The target is inositol 2-dehydrogenase from Burkholderiaceae.

Target sequence: MRNELRVAVVGAGLMGSDHVERLANRIAGASVVAVVDVDAERAQRVASKAPGAIAATELGSLLTGDRIDAVVIATPGFLHEKTLLQAIEQGKPILCEKPLTPDAASSWRIIEEEQKIGRKLIQVGFMRRFDREYRQLRRLIESREMGDTLMLHFSHRNAVSPSSFTSQMLINDSVVHEFDGVRYLTGEEITTVQVRLGRPTRHAHHGQHDPQQVLMETESGILVDVEIFVNAQFGYQVAAQAVFEDGIVDIGNDIGPYIRSSGRWGGAVPPSFVERFNDAFNLELQTWVDAAREGTVNGPSAWDGYATAACCEAGVAAQKTGQKVKVALNEKPALYSDEKVATAA

Starting minibinder: GFTAEEIEFYIKQYLFQLFEVMMFHQEMGGEISDDVRQELKDLIKLLKKLFPDADEELYEKIMDKIENMKTFDVESFDELMDLVDEFFDSVR

Modelled complex:
């Protein structure tokens, strides 16, 4: 391996541009050598943010030369499968933004191709696994110092949503993060999902059920509930409480500086996920670079992408029927049977 | 490959993800930045590549909306989504 991992970033939108900026300026051990986008002007603009990076309109020709060690995929999700297959065929380490692919069936096809390579190549962009408090909670759960974990309670709140944000999108685009979070925190698969639609807020859009309650059970019987609330008005919050036999742990409730002014006191609520997870994005990329240089994956795998897609499908079905729905997973391949998800991060 | 309906679903999901990221840069009701404007234009250019026979007048209407958008807020985003809906109606 060269001293630095030479990275091609595919997709020069906001997320891809953010990754280029972080890789160029904040991450050790990597350099951005190419930016790929079907729009040549966009590729050039983003490439100019990384010294020496070239712009390209296709990935294939770059992969067969001696220019690229690894690939970041930040295109729209429906474009992921083709790009993933190109990089897998060349045995290149991949960071692929969530979703791995848009559905469980196409994610399974990626798993089949990665298995043919015989080693893990893919880290999926579930950045919450790299949040300091999520990682601290995972360690407390693993240590069992407070006994077994019995329940998890999540709050996931956005200030506003556009009127086109549907009831299904509360599952597919919001609760998807809690599906991955639960699997990360517990080290277990989610076995069932149920969705309860309650009294809507007056701020809900026509046909949108907001807030919703999402209920899950894990393999060992841990009970999980998620409050998903996309028109909370007051800001952005992602918080959790873990209930143990001998303790309680709360995360995600940091309100910043404690302020006293004008006869009131309290803290600030972040306006968006960017402030809440800025350090997680940096750690996600650094972990990926470090692991890729060693020929390993030390973060969410293609299996995690597949399992999360399956959870979302069960969640949408549960939302439609009001019934408890079993999460349908194929048998987990031996390639992914390491027991500790993202433990080195 | 994907049908027009499948592409529509995923493009709209991508637009929502973009809306969430843009909220950080714009705050509700603030001026739209050049970066945000360019990202919206680039997405619509991608749609034209995916549907090269699409109605040119409708494509220009969407690009004009993006060019003239001064604020990035729920109302502005919803107006854009209405035009995107019309685009996908025309290619289905």
């Amino acid at each position: 391996m060269r001293n630095e991992l030479r990275v091609a970033v595919v997709g020069a939108g906001l997320m891809g541009s953010d990754h280029v900026e972080r890789l160029a300026n904040r991450i050790a051990g990597a350099s951005v050598v190419a930016v790929v986008d079907v729009d040549a002007e966009r590729a050039q603009r983003v490439a100019s943010k990384a010294p020496g990076a070239i712009a390209a309109t296709e990935l294939g020709s770059l992969l067969t030369g001696d220019r690229i060690d690894a690939v970041v995929i930040a295109t729209p999700g429906f474009l992921h499968e083709k790009t993933l297959l190109q990089a897998i065929e060349q045995g290149k380490p991949i960071l692929c933004e969530k979703p791995l692919t848009p559905d469980a069936a196409s994610s399974w096809r990626i798993i089949e191709e990665e298995q043919k390579i015989g080693r893990k190549l893919i880290q999926v962009g579930f950045m919450r696994r790299f949040d300091r408090e999520y990682r601290q909670l995972r360690r407390l759960i693993e240590s069992r110092e407070m006994g077994d974990t019995l329940m998890l309670h999540f709050s996931h709140r956005n200030a506003v949503s556009p009127s086109s944000f549907t009831s299904q999108m509360l599952i597919n685009d919001s609760v998807v993060h809690e599906f991955d979070g639960v699997r990360y925190l517990t080290g277990e698969e989610i076995t069932t999902v149920q969705v309860r639609l309650g009294r809507p807020t007056r701020h809900a859009h026509h046909g949108q059920h907001d807030p919703q309650q999402v209920l899950m059970e894990t393999e060992s019987g841990i009970l999980v509930d998620v409050e998903i609330f996309v028109n909370a008005q007051f800001g952005y919050q992602v918080a959790a409480q873990a209930v143990f036999e001998d303790g309680i742990v709360d995360i995600g409730n940091d309100i910043g500086p404690y302020i006293r002014s004008s006869g009131r006191w309290g803290g600030a609520v972040p306006p968006s996920f960017v402030e809440r997870f800025n350090d997680a994005f940096n750690l996600e990329l650094q972990t990926w670079v470090d692991a890729a240089r060693e020929g390993t994956v030390n973060g969410p795998s293609a299996w995690d992408g597949y399992a999360t897609a399956a959870c979302c499908e069960a969640g949408v079905a549960a939302q439609k029927t009001g019934q408890k729905v079993k999460v349908a997973l194929n048998e987990k391949p031996a390639l992914y049977s390491d027991e500790k998800v993202a433990t080195a991060a | 490959g994907f049908t027009a309906e499948e592409i529509e679903f995923y493009i709209k999901q991508y637009l929502f993800q973009l809306f969430e990221v843009m909220m950080f840069h714009q705050e509700m009701g603030g001026e739209i930045s050049d970066d945000v404007r360019q990202e919206l234009k680039d997405l619509i250019k991608l749609l034209k590549k995916l549907f090269p026979d699409a109605d040119e007048e409708l494509y220009e209407k969407i690009m004009d909306k993006i060019e003239n958008m001064k604020t990035f807020d729920v109302e502005s985003f919803d107006e854009l989504m209405d035009l995107v809906d019309e685009f996908f109606d025309s290619v289905r």

All structures and binding changes described here are computational predictions, not measurements.

Round 1. What would you expect from mutating the binder with Y14→I, F19→M and D78→V?

Result: Expect weaker binding. The modelled binder no longer settles into a reliable position. Originally, Y14 rests on the target's P76, F19 rests on its P162, and D78 hydrogen-bonds to the backbone and side chain of its S163. Losing aromatic rings against prolines could hurt, as could valine's inability to make those bonds, but the effects cannot be separated.

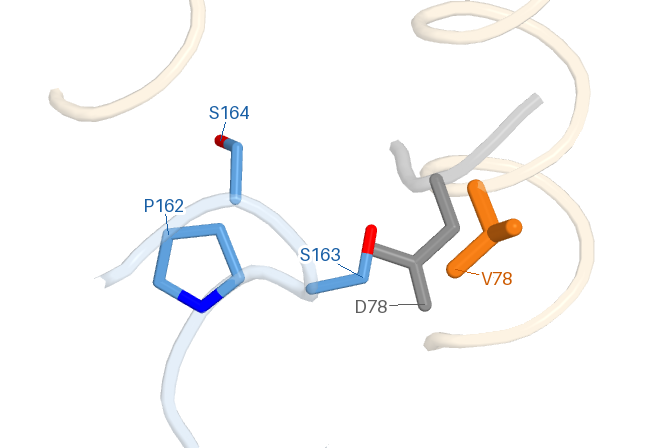
D78→V near target P162, S163 and S164, with the old side chain gray, the new one orange and target residues blue. Here and below, any dashes link polar atoms that lie close in one sampled model; some don't hold up in repeat predictions, and the text doesn't count them.

Round 2. Is a variant with F2→T, Q13→E and Q38→N predicted to bind less well than the starting design?

Result: Yes, less well, and again its placement is uncertain. In the starting design, F2 touches target F78, Q13 hydrogen-bonds to target D173, and Q38 lies against target R45. Glutamate at 13 would put like charges together, a plausible problem, though either of the other mutations may contribute.

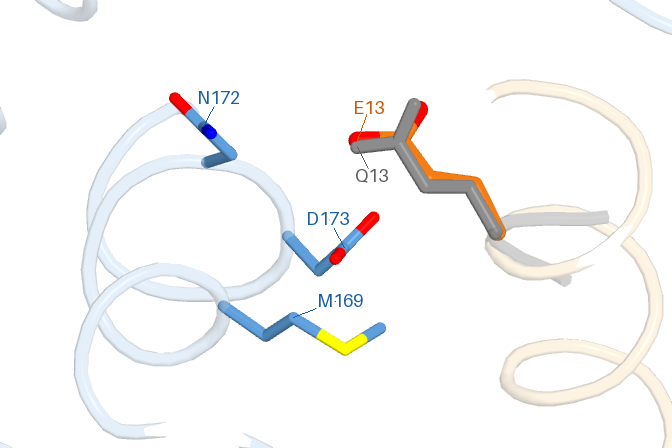
Q13→E beside target M169, N172 and D173.

Round 3. Does V21→Y, in the binder's first helix, leave predicted affinity intact?

Result: It actually increases, by a large margin. Valine touched target F273, whereas tyrosine lies against L14 and M15 on a target helix. The larger ring probably covers a hydrophobic patch that valine could not reach. The binder also shifts, so that its E20 forms a salt bridge with target K98 and its M23 meets target Y236 and the backbone of F273. This variant becomes the parent sequence, the best so far and the basis for further mutations.

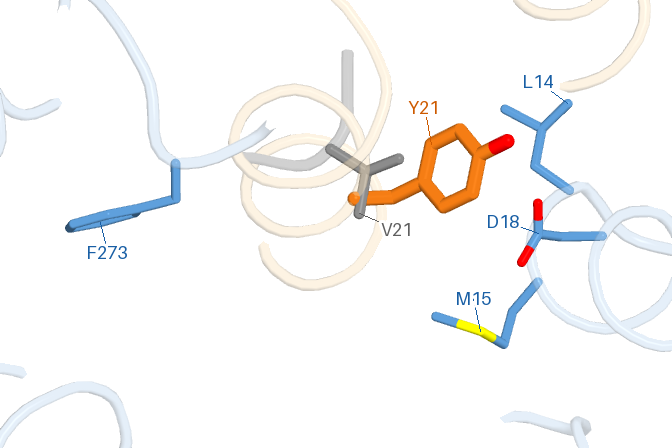
V21→Y among target L14, M15, D18 and F273.

Round 4. In which direction do V36→L and V74→Y shift predicted affinity?

Result: Sharply downward, with no dependable docking position. In the parent, V36 on the second helix only grazes target L14, while V74 on the fourth sits against target V160 and S161. Both replacements are bulkier, so crowding is possible, but there is no trustworthy structure to confirm it. Both valines stay.

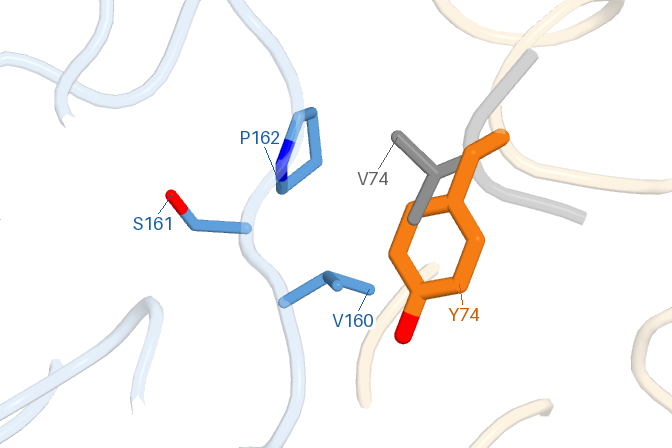
V74→Y next to target V160, S161 and P162.

Round 5. What should we expect from F2→Y, D42→I and D78→N?

Result: Expect stronger binding. Near the binder's N-terminus, Y2 picks up target F78, which F2 had stopped touching steadily. D42 formed salt bridges with target R42 and R45 but sat close to the target's negative D39. Isoleucine trades those attractions and that repulsion for packing against D39 and R42. N78 keeps the hydrogen bonds to target S163 without carrying a charge.

The binder shifts again, bringing its F9 onto target M169 and N172 and its I11 onto target F78, while the E20 and M23 contacts from round 3 disappear. No single mutation can take the credit, and all three enter the parent sequence.

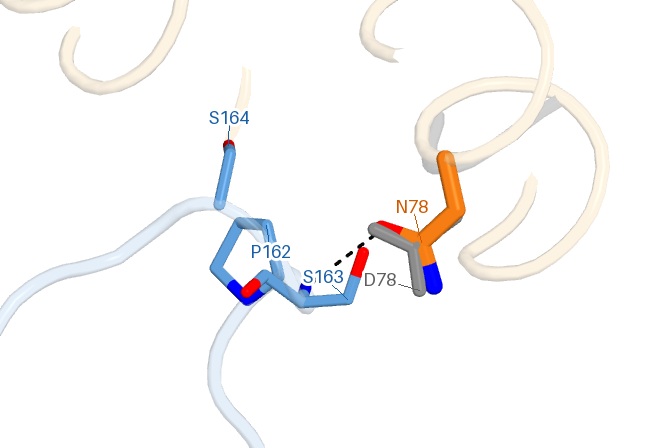
D78→N alongside target P162, S163 and S164.

Round 6. Does the variant with F24→M, I42→G and F77→L bind less well than the parent in the model?

Result: Yes, far less well. F24, in the first helix, nestles among target F273, V274, F277 and F281. Methionine keeps the phenylalanine neighbours but loses V274. Glycine at 42 gives up nearly all of isoleucine's packing and may loosen the helix, while L77 still touches target P162 as F77 did. Reduced hydrophobic contact is a likely shared cause, and the parent stands.

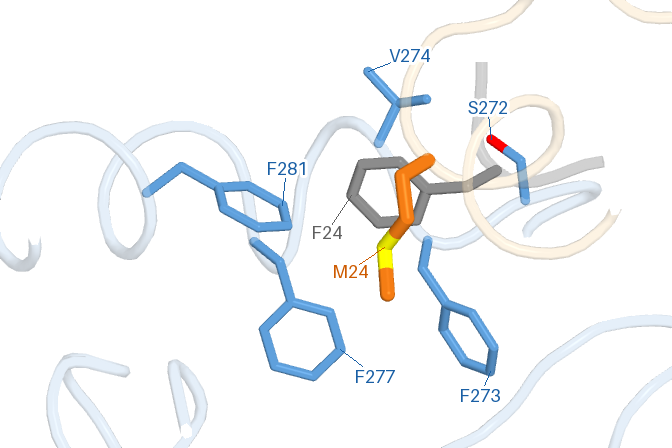
F24→M among target S272, F273, V274, F277 and F281.

Round 7. Does predicted affinity survive Q26→M, D35→Q and F77→L?

Result: No, it drops. Q26, in a binder loop, lies against target V274, but methionine finds no lasting partner. In the second helix, glutamine at 35 exchanges a salt bridge with target R45 for contact with target L14. L77 again stays on target P162. The lost contacts at 26 and 35 are both suspects, and none of the three is kept.

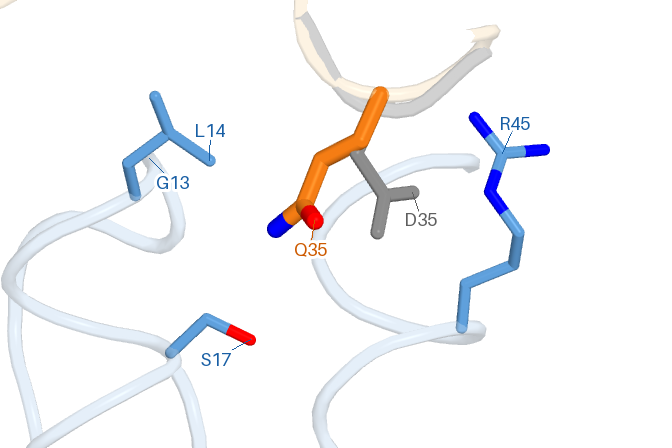
D35→Q near target G13, L14, S17 and R45.

Round 8. Which way does F77→Y move predicted affinity?

Result: Downward. Either ring rests on target P162, and the remaining changes are mixed: binder F19 gains target V160, for example, while binder F24 loses target F281. The contacts offer no clear explanation. The added hydroxyl may be unwelcome in a nonpolar spot, and phenylalanine stays.

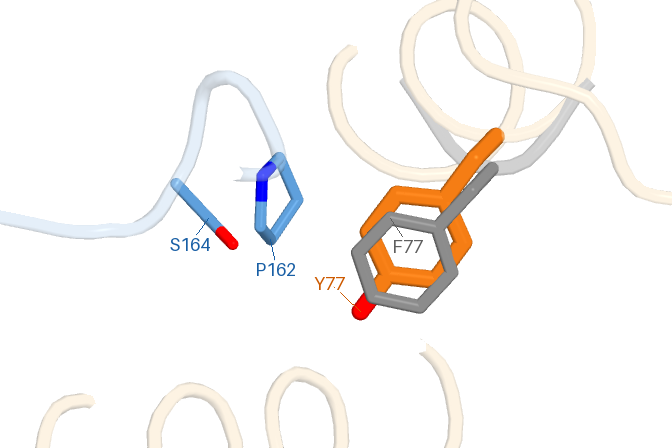
F77→Y beside target P162 and S164.

Round 9. What would you expect from D35→Q on its own?

Result: Expect weaker binding. Glutamine touches target L14 and hydrogen-bonds to target S17, but the salt bridge with R45 is gone, and binder F24 slips off target V274 and F281. A neutral amide seems a poor substitute for a negative charge facing this arginine. The mutation could therefore account for at least part of the drop in round 7.

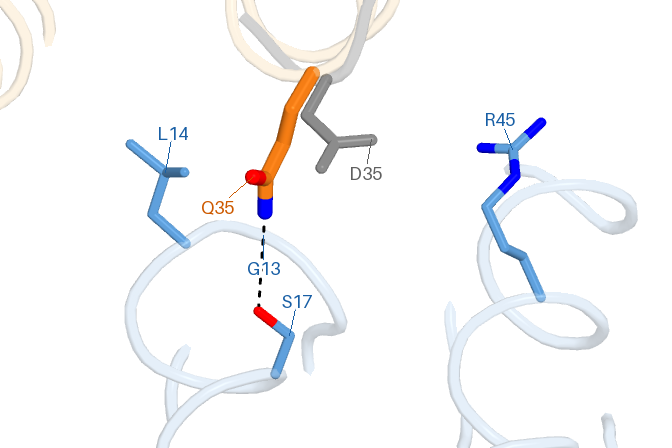
D35→Q alone, with target G13, L14, S17 and R45.

Round 10. Is the N78→T variant predicted to bind less well than the parent?

Result: Yes, much less well. Asparagine, on the fourth helix, packs against target S163 and hydrogen-bonds to both its backbone and its side chain. Threonine keeps only the side-chain bond, and binder F24 and L50 lose target F281 and F78, respectively. Aspartate also made both bonds, which suggests that this loop needs a polar group with more reach than threonine offers. N78 stays.

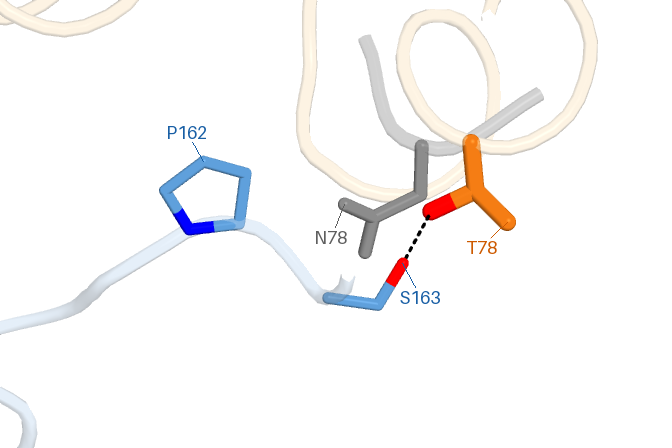
N78→T next to target P162 and S163.

Round 11. Does F16→K leave modelled affinity intact?

Result: No, it falls steeply. F16, in the middle of the first helix, rests on target P162 and F165. Lysine still touches both and even adds a salt bridge to target D173. A flexible, charged chain probably covers this hydrophobic surface less well than a ring, and partly burying a charge is costly. The mutation is discarded.

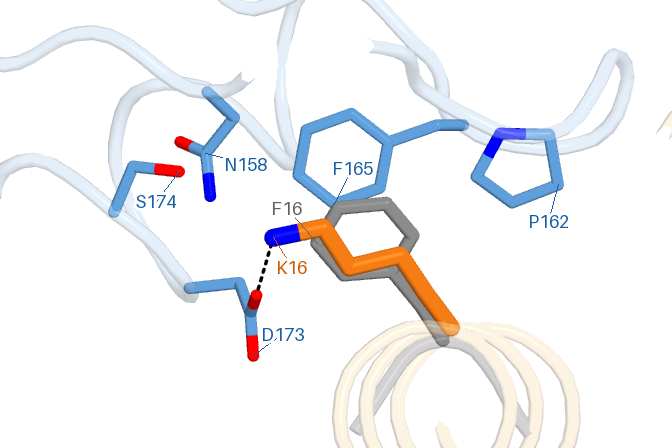
F16→K among target N158, P162, F165, D173 and S174.

Round 12. Where do Q38→S and L47→A, both in the second helix, take predicted affinity?

Result: Upward. Serine keeps glutamine's hydrogen bond to target R45 while giving up its packing on R42. Position 47 has no steady contact with the target before or after. Elsewhere, binder Y2, Q26 and V74 gain target P102, S272 and V160, respectively, though F9 and L46 lose contacts. The smaller side chains may let the binder seat better, but which one matters is unclear. Both join the parent sequence.

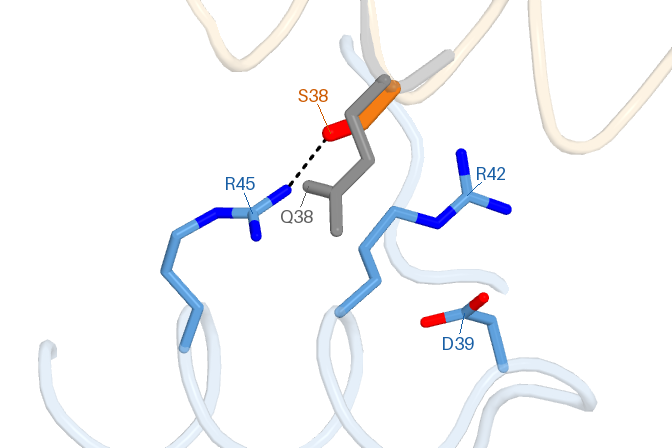
Q38→S near target D39, R42 and R45.

Round 13. What would you expect from E20→Q, H25→K and E39→D in the binder?

Result: Expect much weaker binding. E20 and H25 only brush the target. Q20 gains a hydrogen bond to target N158 and contact with F273, while K25 merely skims target D18. The shorter acid at 39 keeps the salt bridge to target R42 and the bond to L14's backbone, but packs on L14 instead of G13.

These local changes hardly explain so large a drop. It may matter more that binder F16 loses target S164 and M169, and binder F24 loses target F273. The parent is unchanged.

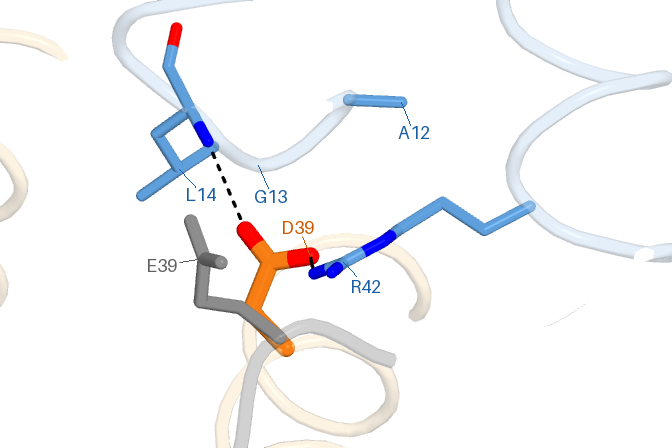
Binder E39→D beside target A12, G13, L14 and R42.

Round 14. Is binding predicted to suffer with Q13→M, Y14→H and F19→V?

Result: Yes, badly. Methionine at 13 touches target M169 and N172 but cannot replace glutamine's hydrogen bond to D173. Histidine at 14 stays on target P76 with a smaller ring, and valine at 19 no longer holds target P162. Rounds 1 and 2 also lost ground when these first-helix positions changed, though always in combination. None is carried forward.

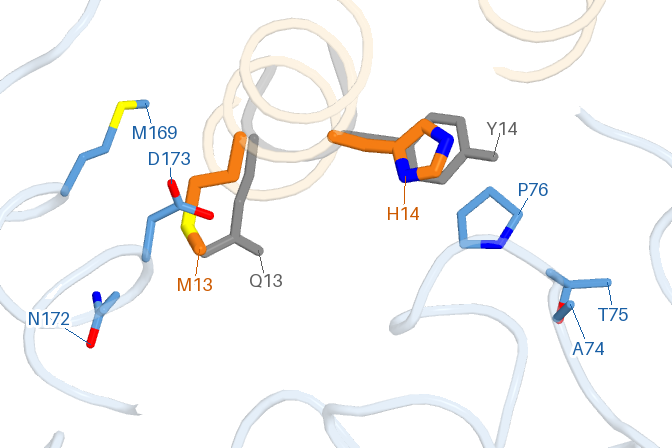
Q13→M and Y14→H with target A74, T75, P76, M169, N172 and D173.

Round 15. Does E86→K, in the fourth helix, leave predicted affinity intact?

Result: Yes, it is about the same. Neither side chain makes steady contact with the target, which probably explains why reversing the charge matters so little. The parent keeps E86.

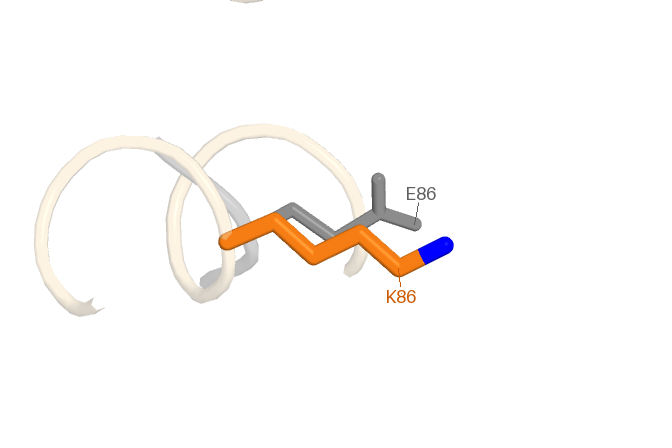
E86→K, with no target residue close enough to be drawn.

The best design comes from round 12 and carries F2→Y, V21→Y, Q38→S, D42→I, L47→A and D78→N. Its modelled interface is confident, and it is predicted to bind far better than the starting design.

Final sequence: GYTAEEIEFYIKQYLFQLFEYMMFHQEMGGEISDDVRSELKILIKLAKKLFPDADEELYEKIMDKIENMKTFDVESFNELMDLVDEFFDSVR

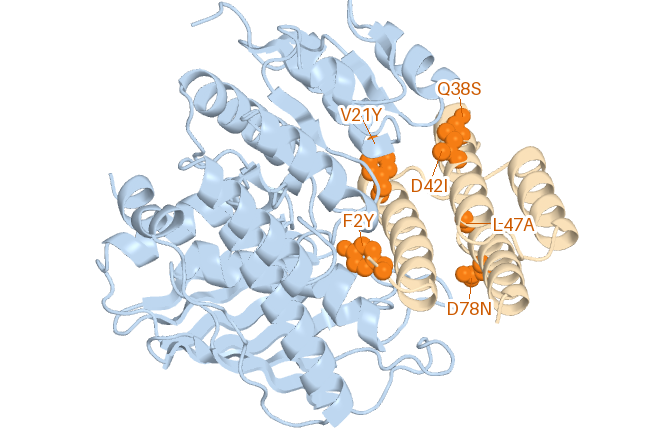
The whole final complex, with the target pale blue, the binder pale orange and side chains that differ from the start as orange spheres.

For this target, the predictions favor aromatic residues on its hydrophobic patches. Single mutations support binder Y21 against target L14 and M15, F16 against P162 and F165, and F77 rather than tyrosine on P162. Less direct evidence supports binder F24 in the cluster of target F273, F277 and F281, Y14 on P76, F19 on P162 and Y2 on F78.

They also favor polar groups with the right charge and reach. The clearest cases are binder D35 facing target R45 and N78 bonding to both the backbone and side chain of target S163. Binder Q13 on target D173, S38 on R45, E39 on R42 and the uncharged I42 beside target D39 complete the picture, although none was tested alone.

The predictions argue against lysine at binder position 16, glutamine at 35 and threonine at 78, and more tentatively against extra bulk at 36 and 74. Be wary of trading a well-seated ring for a new salt bridge.